# Engineering a Nanobody Against Liberibacter Lysozyme

The target was lysozyme from Liberibacter, possibly a single domain of it.

Target sequence: MKFLTQVFKVSPSLIDAGENRISAIGDFVFNLGIARYRGSTLRKRVDVGDWKSASDECKKWCSAGQEKLRGLVLRRKVEADLLLKD

Starting nanobody, numbered sequentially along the chain: QVQLQESGGGLVQAGGSLRLSCAASGITISTNYAAWYRQTPGKQRERIAIINNRGDILYVDSVKGRFTISRDDAKNTMYLQMNSLIPEDTAVYYCNLISYAGGRRTDFWGRGTQVTVSS

Here is the predicted structure of the unmutated complex.
Amino acid sequence: MKFLTQVFKVSPSLIDAGENRISAIGDFVFNLGIARYRGSTLRKRVDVGDWKSASDECKKWCSAGQEKLRGLVLRRKVEADLLLKD
Amino acid sequence: QVQLQESGGGLVQAGGSLRLSCAASGITISTNYAAWYRQTPGKQRERIAIINNRGDILYVDSVKGRFTISRDDAKNTMYLQMNSLIPEDTAVYYCNLISYAGGRRTDFWGRGTQVTVSS
Repeated sequence: MKFLTQVFKVSPSLIDAGENRISAIGDFVFNLGIARYRGSTLRKRVDVGDWKSASDECKKWCSAGQEKLRGLVLRRKVEADLLLKD
Repeated sequence: QVQLQESGGGLVQAGGSLRLSCAASGITISTNYAAWYRQTPGKQRERIAIINNRGDILYVDSVKGRFTISRDDAKNTMYLQMNSLIPEDTAVYYCNLISYAGGRRTDFWGRGTQVTVSS
């Protein structure tokens, strides 16, 4: 609950974007942190409702250093799919 | 009281250009979300361009490359530059401001301005 308040402060337009999109961004922020979200291209696409581009941007956040991590790929895929379901 | 006043509409030949203006009072455009919608008879209003308080912009595909949304913060005015107009662009154009103050969405609308593109 408390981190969703931070998400809505950064991206106020999410309040009317639907449960799937709110859940996707909430999960992203829970996993990667609000600072990374705030500075991301993902946030820019979310803020204007460009859900296809937001889904594509979300999928890019799957690495630790230069290594792509399978667990992050799978988590981003779930989030990216939710961004398109509303 | 919040007021939005569109201007700049009119009749134009296909291929021509128009610039729409939306002057705001009682609300600051640059700290809110601002959008242009259009509506043809018998259809729902369609959002065609939006700019947020950080300057992020989205256009619908049908106007990309032809229309440009912008704002002048000193004049508290939003613009829509419309180039390469086609008859399908004929509509009433509305400016819209969206406030998220207090954690809820509030929409403000202008009265609309007619754009008619003749073939």

All structures here were predicted, and every binding outcome was computed from their interfaces rather than measured.

## The CDR2 flank and the CDR3 tyrosine

Trial 1 introduced I57M/L58F into the nanobody's CDR2. Ile57 had only grazed target Val48, while Leu58 lay against Val48 and Asp50. Predicted affinity rose, and the variant became the reference, the running best on which further mutations were made. Met57 and Phe58 kept the same partners. The aromatic ring may have covered the nonpolar valine more fully, although neither mutation was tested alone.

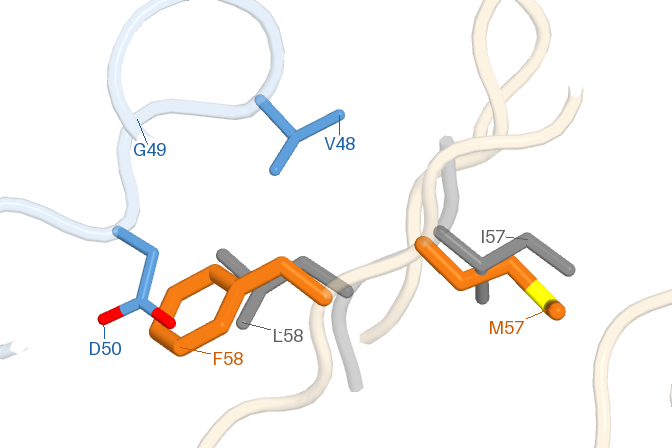
I57M/L58F beside target Val48, Gly49 and Asp50, with old side chains gray, new ones orange and target residues blue. The close-ups each come from a single predicted structure, whose polar contacts are dashed; the discussion ignores those that don't recur across predictions.

Trial 2, D56G/Y100N, altered two loops. Asp56 had formed a salt bridge with target Arg43 and touched Lys44, close to the like-charged Asp47; Tyr100 in CDR3 had covered target Pro12, Ser13 and Ile15. The variant ranked far worse, and the model could not place it reliably. Losing the charge pair, the broad ring or both probably explained this.

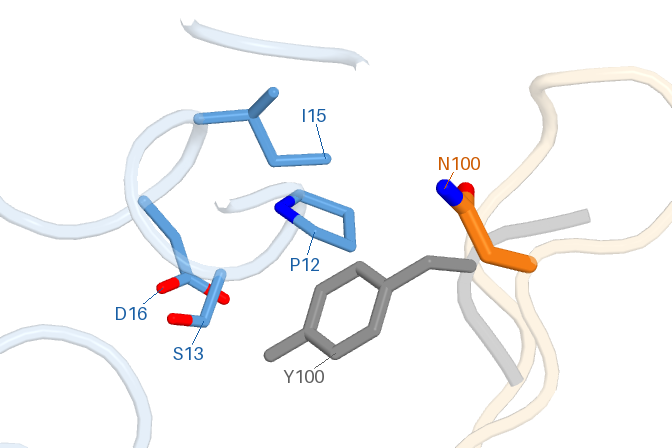
Y100N overlaid on the reference pose, near target Pro12, Ser13 and Ile15.

Trial 3 made A34L/M57T/G102N, one mutation in each CDR. Ala34 and Gly102 had no consistent target contact, and Met57 just brushed target Val48. This design outperformed the reference in silico and replaced it. The new residues were equally peripheral, but binder Tyr33 now reached target Pro12, and binder Asn52 gained a hydrogen bond to target Asp47. The benefit may have come indirectly, through a shift in the loops.

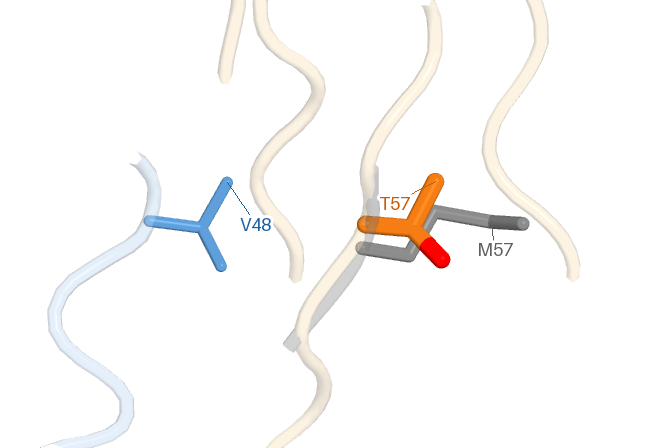
M57T beside target Val48.

## The polar residues of CDR2

In trial 4, R54W/D56K/F58E replaced Arg54, which pressed against the like-charged target Arg43; Asp56, which paired with that arginine; and Phe58, which covered target Val48, Gly49 and Asp50. Predicted affinity fell sharply, and no dependable complex emerged. Repulsion was a plausible cause, since Lys56 would face target Arg43 and Lys44, and Glu58 would approach target Asp50.

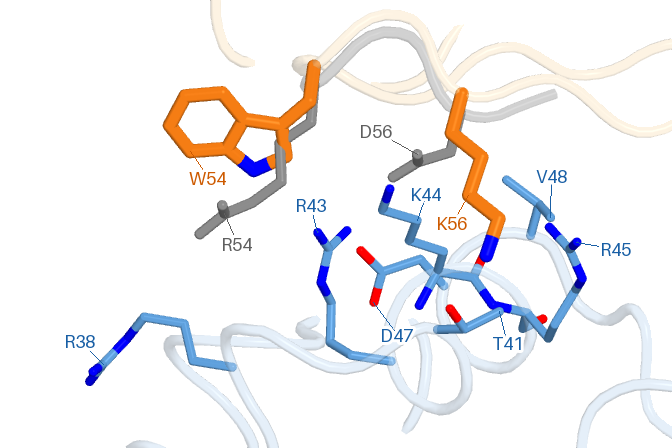
R54W/D56K overlaid on the reference pose, near target Arg43, Lys44 and Asp47.

Trial 5, N52Q/D56N/F58K, changed the same aspartate and phenylalanine along with Asn52, which bonded to target Asp47 and touched Val48. The result was a far poorer predicted binder with an uncertain orientation. Even conservative changes could have mattered: glutamine extends the amide by one carbon, and asparagine cannot form a salt bridge. The loss of the ring was an equally possible cause.

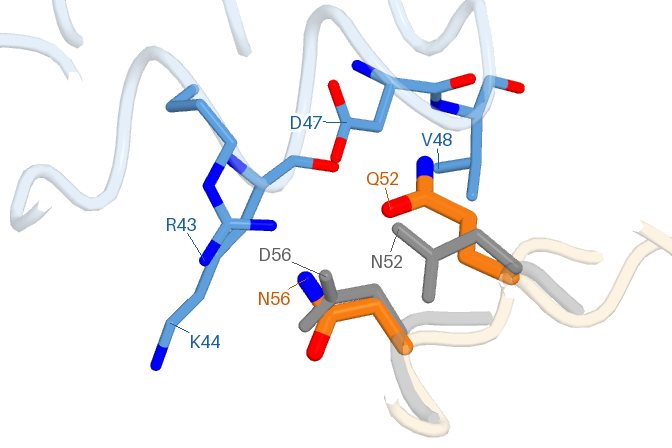
N52Q/D56N overlaid on the reference pose, near target Arg43, Asp47 and Val48.

Trial 6 tested Y33S/R54D/D56E. Tyr33 in CDR1 had rested on target Pro12 and Ser13, while Arg54 and Asp56 both met target Arg43. The variant greatly underperformed in silico, leaving its contacts unresolved. Serine presumably left a gap, and an additional carboxylate may have been unwelcome near target Asp47.

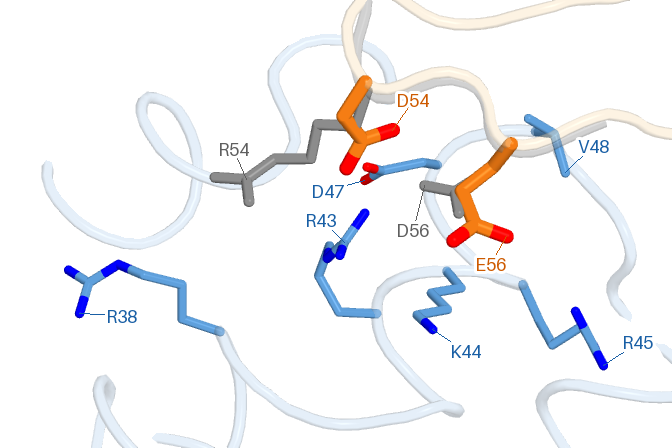
R54D/D56E overlaid on the reference pose, near target Arg43, Lys44 and Asp47.

## The tyrosines at target Pro12 and Ser13

Trial 7, Y33R/Y100N/R105K, exchanged both tyrosines on this target helix and Arg105, the salt-bridge partner of target Asp16. By the model, the design was much less likely to bind, and it had no credible placement. Because lysine preserved the positive charge, the missing rings seemed the likelier cause.

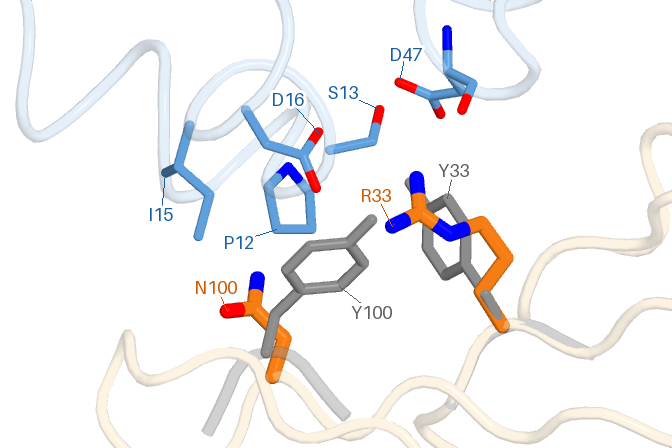
Y33R/Y100N overlaid on the reference pose, near target Pro12, Ser13 and Asp16.

Trial 8, Y33S/F58Y/Y100T, shortened the same tyrosines and added a hydroxyl to the ring over target Val48. It ranked far worse, with no trustworthy interface. Serine and threonine retain a hydroxyl but lack tyrosine's reach and flat surface, which the target helix probably required.

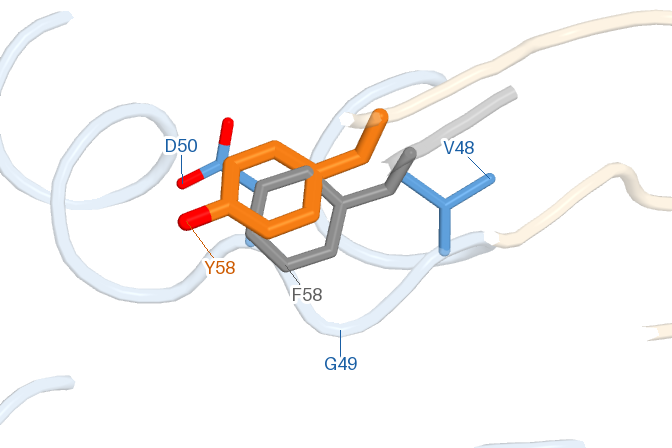
F58Y beside target Val48, Gly49 and Asp50.

## The surface around target Val48

Trial 9 made I50K/F58S, replacing two hydrophobic side chains that met target Val48. Predicted affinity dropped steeply, and the nanobody's position became uncertain. Burying a lysine against valine would be costly, and serine could replace little of the ring's surface.

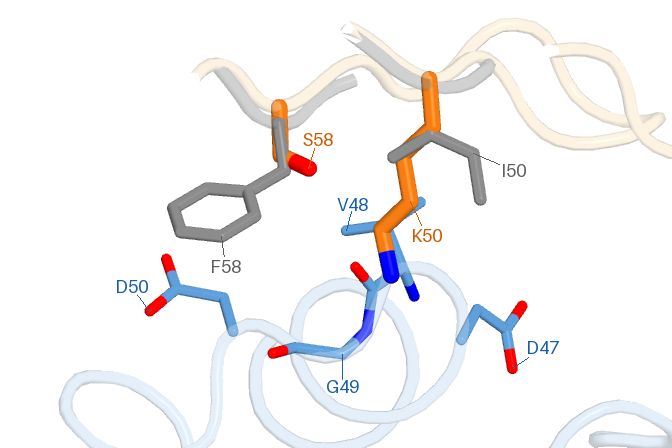
I50K/F58S overlaid on the reference pose, near target Val48 and Asp50.

Trial 10, I50V/T57E/F58W, resized that hydrophobic pair and put a charge in place of Thr57, which skimmed target Val48. This was a much poorer predicted binder. Val50 and Trp58 still met target Val48, and Glu57 still grazed it, although the ring no longer touched target Gly49. Such similar contacts did not explain so large a decline.

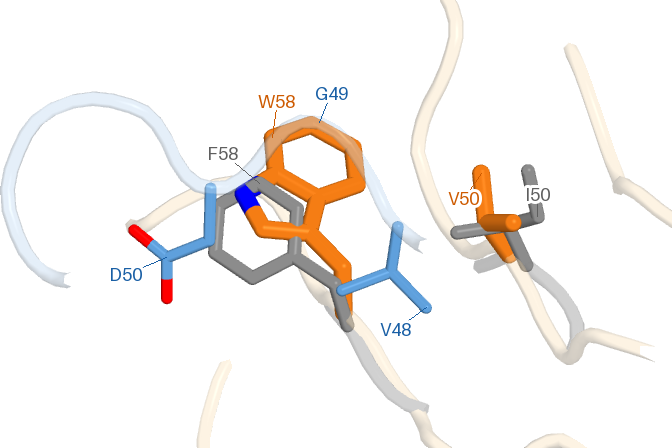
I50V/F58W beside target Val48, Gly49 and Asp50.

Trial 11 combined N52R/R54I/Y100T. Asn52 had contacted target Asp47 and Val48, Arg54 target Arg43, and Tyr100 the helix around target Pro12. The variant ranked far below the reference, and its contacts could not be assigned. Arginine may have been too long for the asparagine's site, or threonine too small for the tyrosine's.

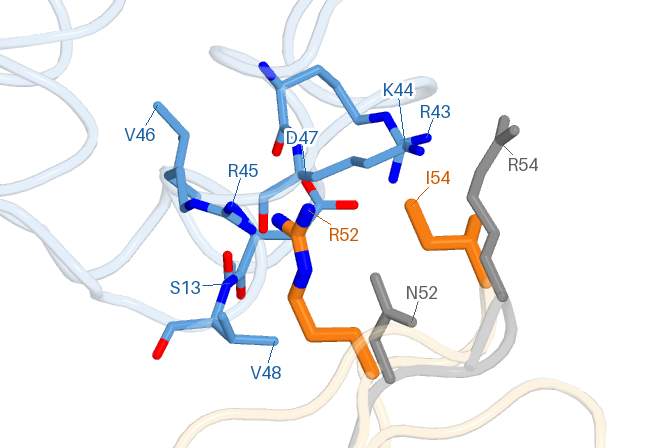
N52R/R54I overlaid on the reference pose, near target Arg43, Asp47 and Val48.

## CDR3 and the aromatic contacts

Trial 12 introduced R54H/G103I/R104F. Arg54 had lain against target Arg43, while Gly103 and Arg104 made only glancing contact with target Ile15. The design was a better predicted binder and became the reference. His54 lightly touched target Arg43 and Asp47, Ile103 settled against target Phe8, and Phe104 remained marginal. Binder Tyr33 also gained contact with target Asp47. Reduced repulsion and new hydrophobic packing were both plausible contributors, but their effects could not be separated.

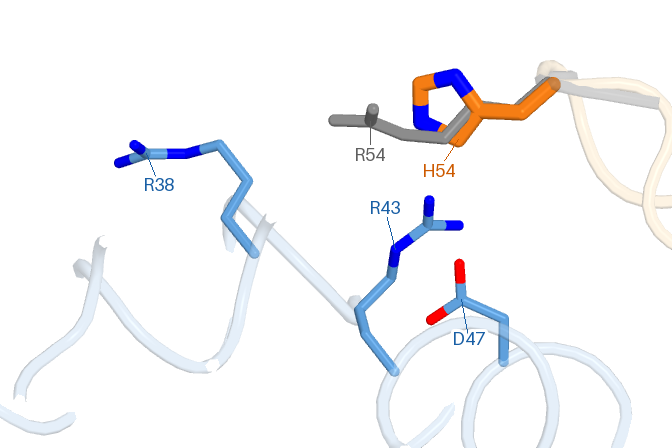
R54H beside target Arg38, Arg43 and Asp47.

Trial 13, I50L/T57R/Y100L, changed two residues beside target Val48 and the tyrosine spanning target Pro12, Ser13 and Ile15. It underperformed badly in silico and yielded no reliable pose. Both leucines were hydrophobic, so shape may have mattered, as might the added charge at position 57.

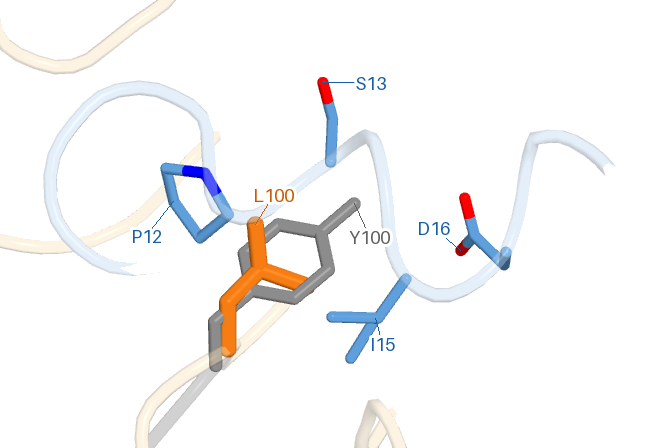
Y100L overlaid on the reference pose, near target Pro12, Ser13 and Ile15.

Trial 14, Y33R/Y100L, altered only the tyrosines that shared target Pro12 and Ser13. Predicted affinity fell greatly, and the model found no convincing arrangement. This was the most direct evidence that at least one of the two supported the interface.

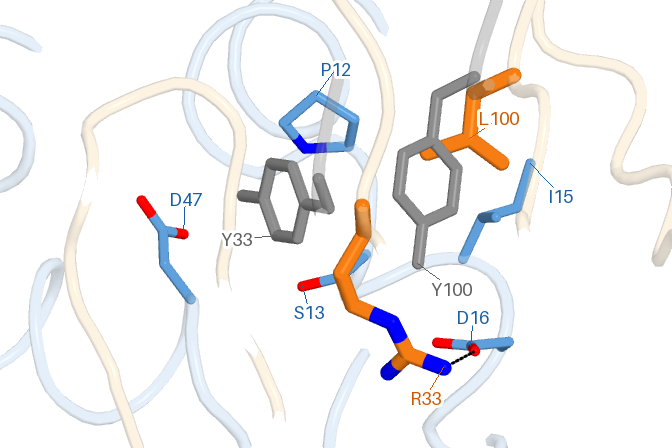
Y33R/Y100L beside target Pro12, Ser13, Ile15 and Asp47.

Trial 15 tested Y33E/F58R/F104Y. Tyr33 had touched target Pro12, Ser13 and Asp47, Phe58 had covered target Val48 through Asp50, and Phe104 had brushed target Ile15. The variant ranked much worse and could not be positioned with confidence. Two packing rings had become charged groups, and Glu33 may have repelled target Asp47.

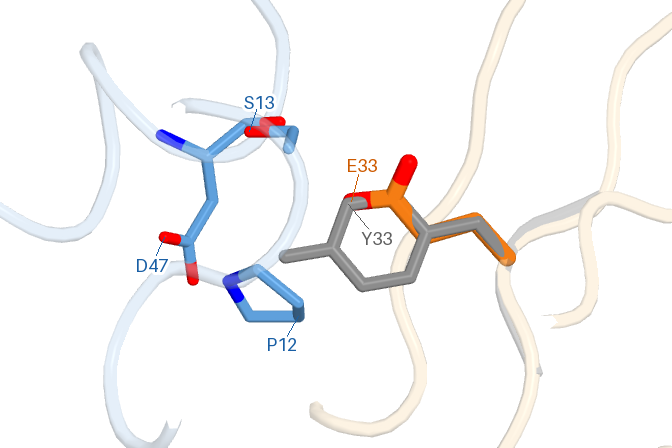
Y33E overlaid on the reference pose, near target Pro12, Ser13 and Asp47.

In trial 16, Y33H/Y100N/R105Y replaced the tyrosines over target Pro12 and the arginine paired with target Asp16. The model judged binding far less likely and left the geometry unsettled. Tyr105 could not supply a positive charge, and the smaller residues probably covered less of the helix.

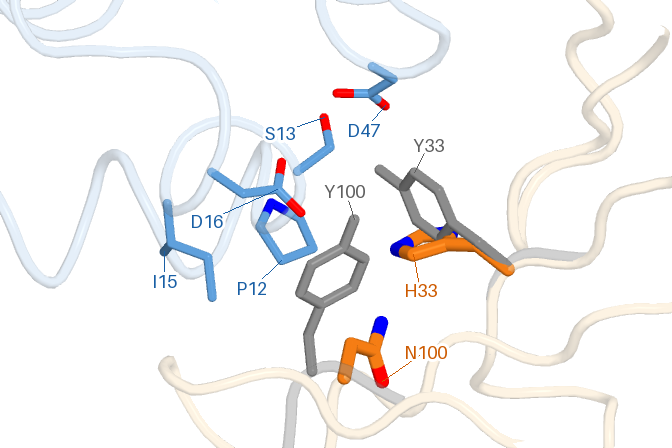
Y33H/Y100N overlaid on the reference pose, near target Pro12, Ser13 and Asp16.

Trial 17, F58Q/F104P, exchanged the ring over target Val48 and the ring skimming target Ile15. It gave a far poorer predicted binder without a well-defined complex. Glutamine may have suited the valine poorly, while proline could have distorted the CDR3 backbone.

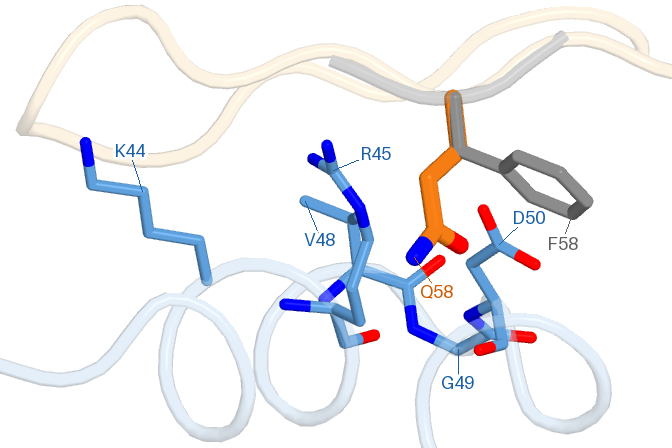
F58Q overlaid on the reference pose, near target Val48, Gly49 and Asp50.

## The salt bridge to target Arg43

Trial 18 made N52L/D56G/T57L. Asn52 had hydrogen-bonded to target Asp47, Asp56 had paired with target Arg43, and Thr57 had grazed target Val48. Predicted affinity fell steeply. The nanobody adopted a different pose, with Leu52 against target Thr5 and Phe8, Gly56 just reaching target Lys9, and Leu57 lacking a steady partner. The lost polar interactions may have helped specify the original orientation.

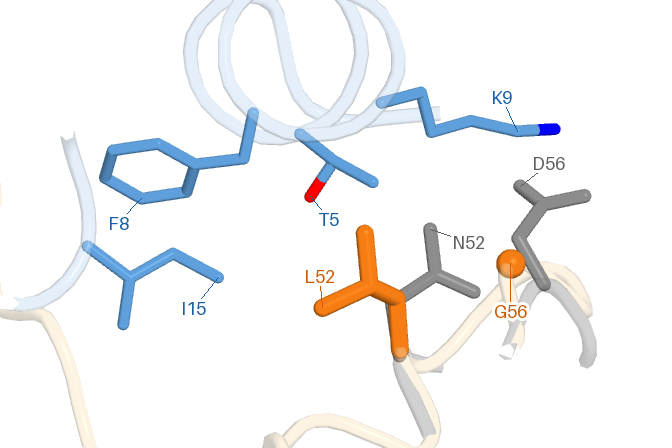
N52L/D56G near target Thr5, Phe8 and Lys9, with the reference overlaid on the variant's pose.

Trial 19, Y33E/D56K/Y100F, reversed the charge facing target Arg43 and changed both tyrosines on target Pro12 and Ser13. It ranked far worse, with no secure placement. Although Phe100 retained a ring, Glu33 and Lys56 would each approach a like charge on the target, a likely source of the decline.

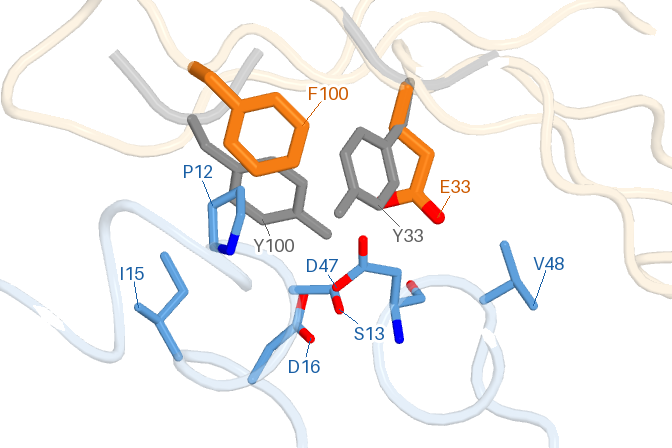
Y33E/Y100F overlaid on the reference pose, near target Pro12, Ile15 and Asp47.

## The interface as a whole

The best design came from trial 12 and ranked far better than the starting nanobody. It carried A34L/R54H/I57T/L58F/G102N/G103I/R104F.

Final sequence: QVQLQESGGGLVQAGGSLRLSCAASGITISTNYLAWYRQTPGKQRERIAIINNHGDTFYVDSVKGRFTISRDDAKNTMYLQMNSLIPEDTAVYYCNLISYANIFRTDFWGRGTQVTVSS

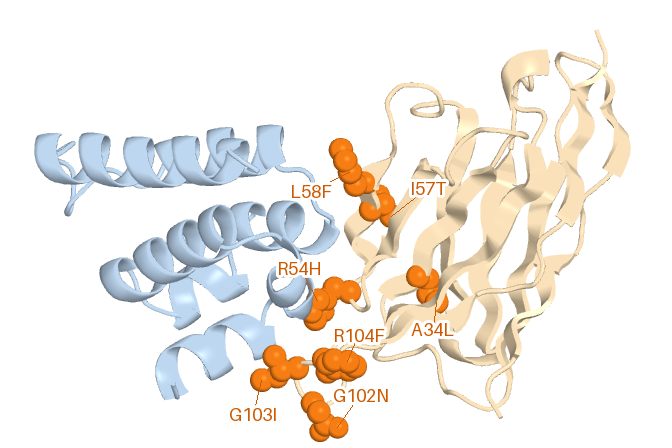
The final complex, with the target pale blue, the binder pale orange and side chains that differ from the start as orange spheres.

The predictions favored a binder that covered two target patches. On the first, binder Tyr33 and Tyr100 laid broad rings over target Pro12 and Ser13, hydrophobic Ile103 met target Phe8, and positive Arg105 paired with target Asp16. On the second, binder Ile50 and Phe58 supplied nonpolar surface to target Val48, the short amide of Asn52 bonded to target Asp47, and acidic Asp56 paired with target Arg43, with histidine rather than arginine nearby at binder position 54.

The predictions disfavored combinations that replaced the tyrosines or Asp56, put charged or small polar residues against target Val48, or brought like charges together. Even a variant with resized hydrophobic residues at binder positions 50 and 58 fared poorly. Because every trial combined mutations, these individual preferences remained inferences, but each predicted gain preserved the central tyrosines and salt-bridging Asp56 and Arg105 while adjusting the residues around them.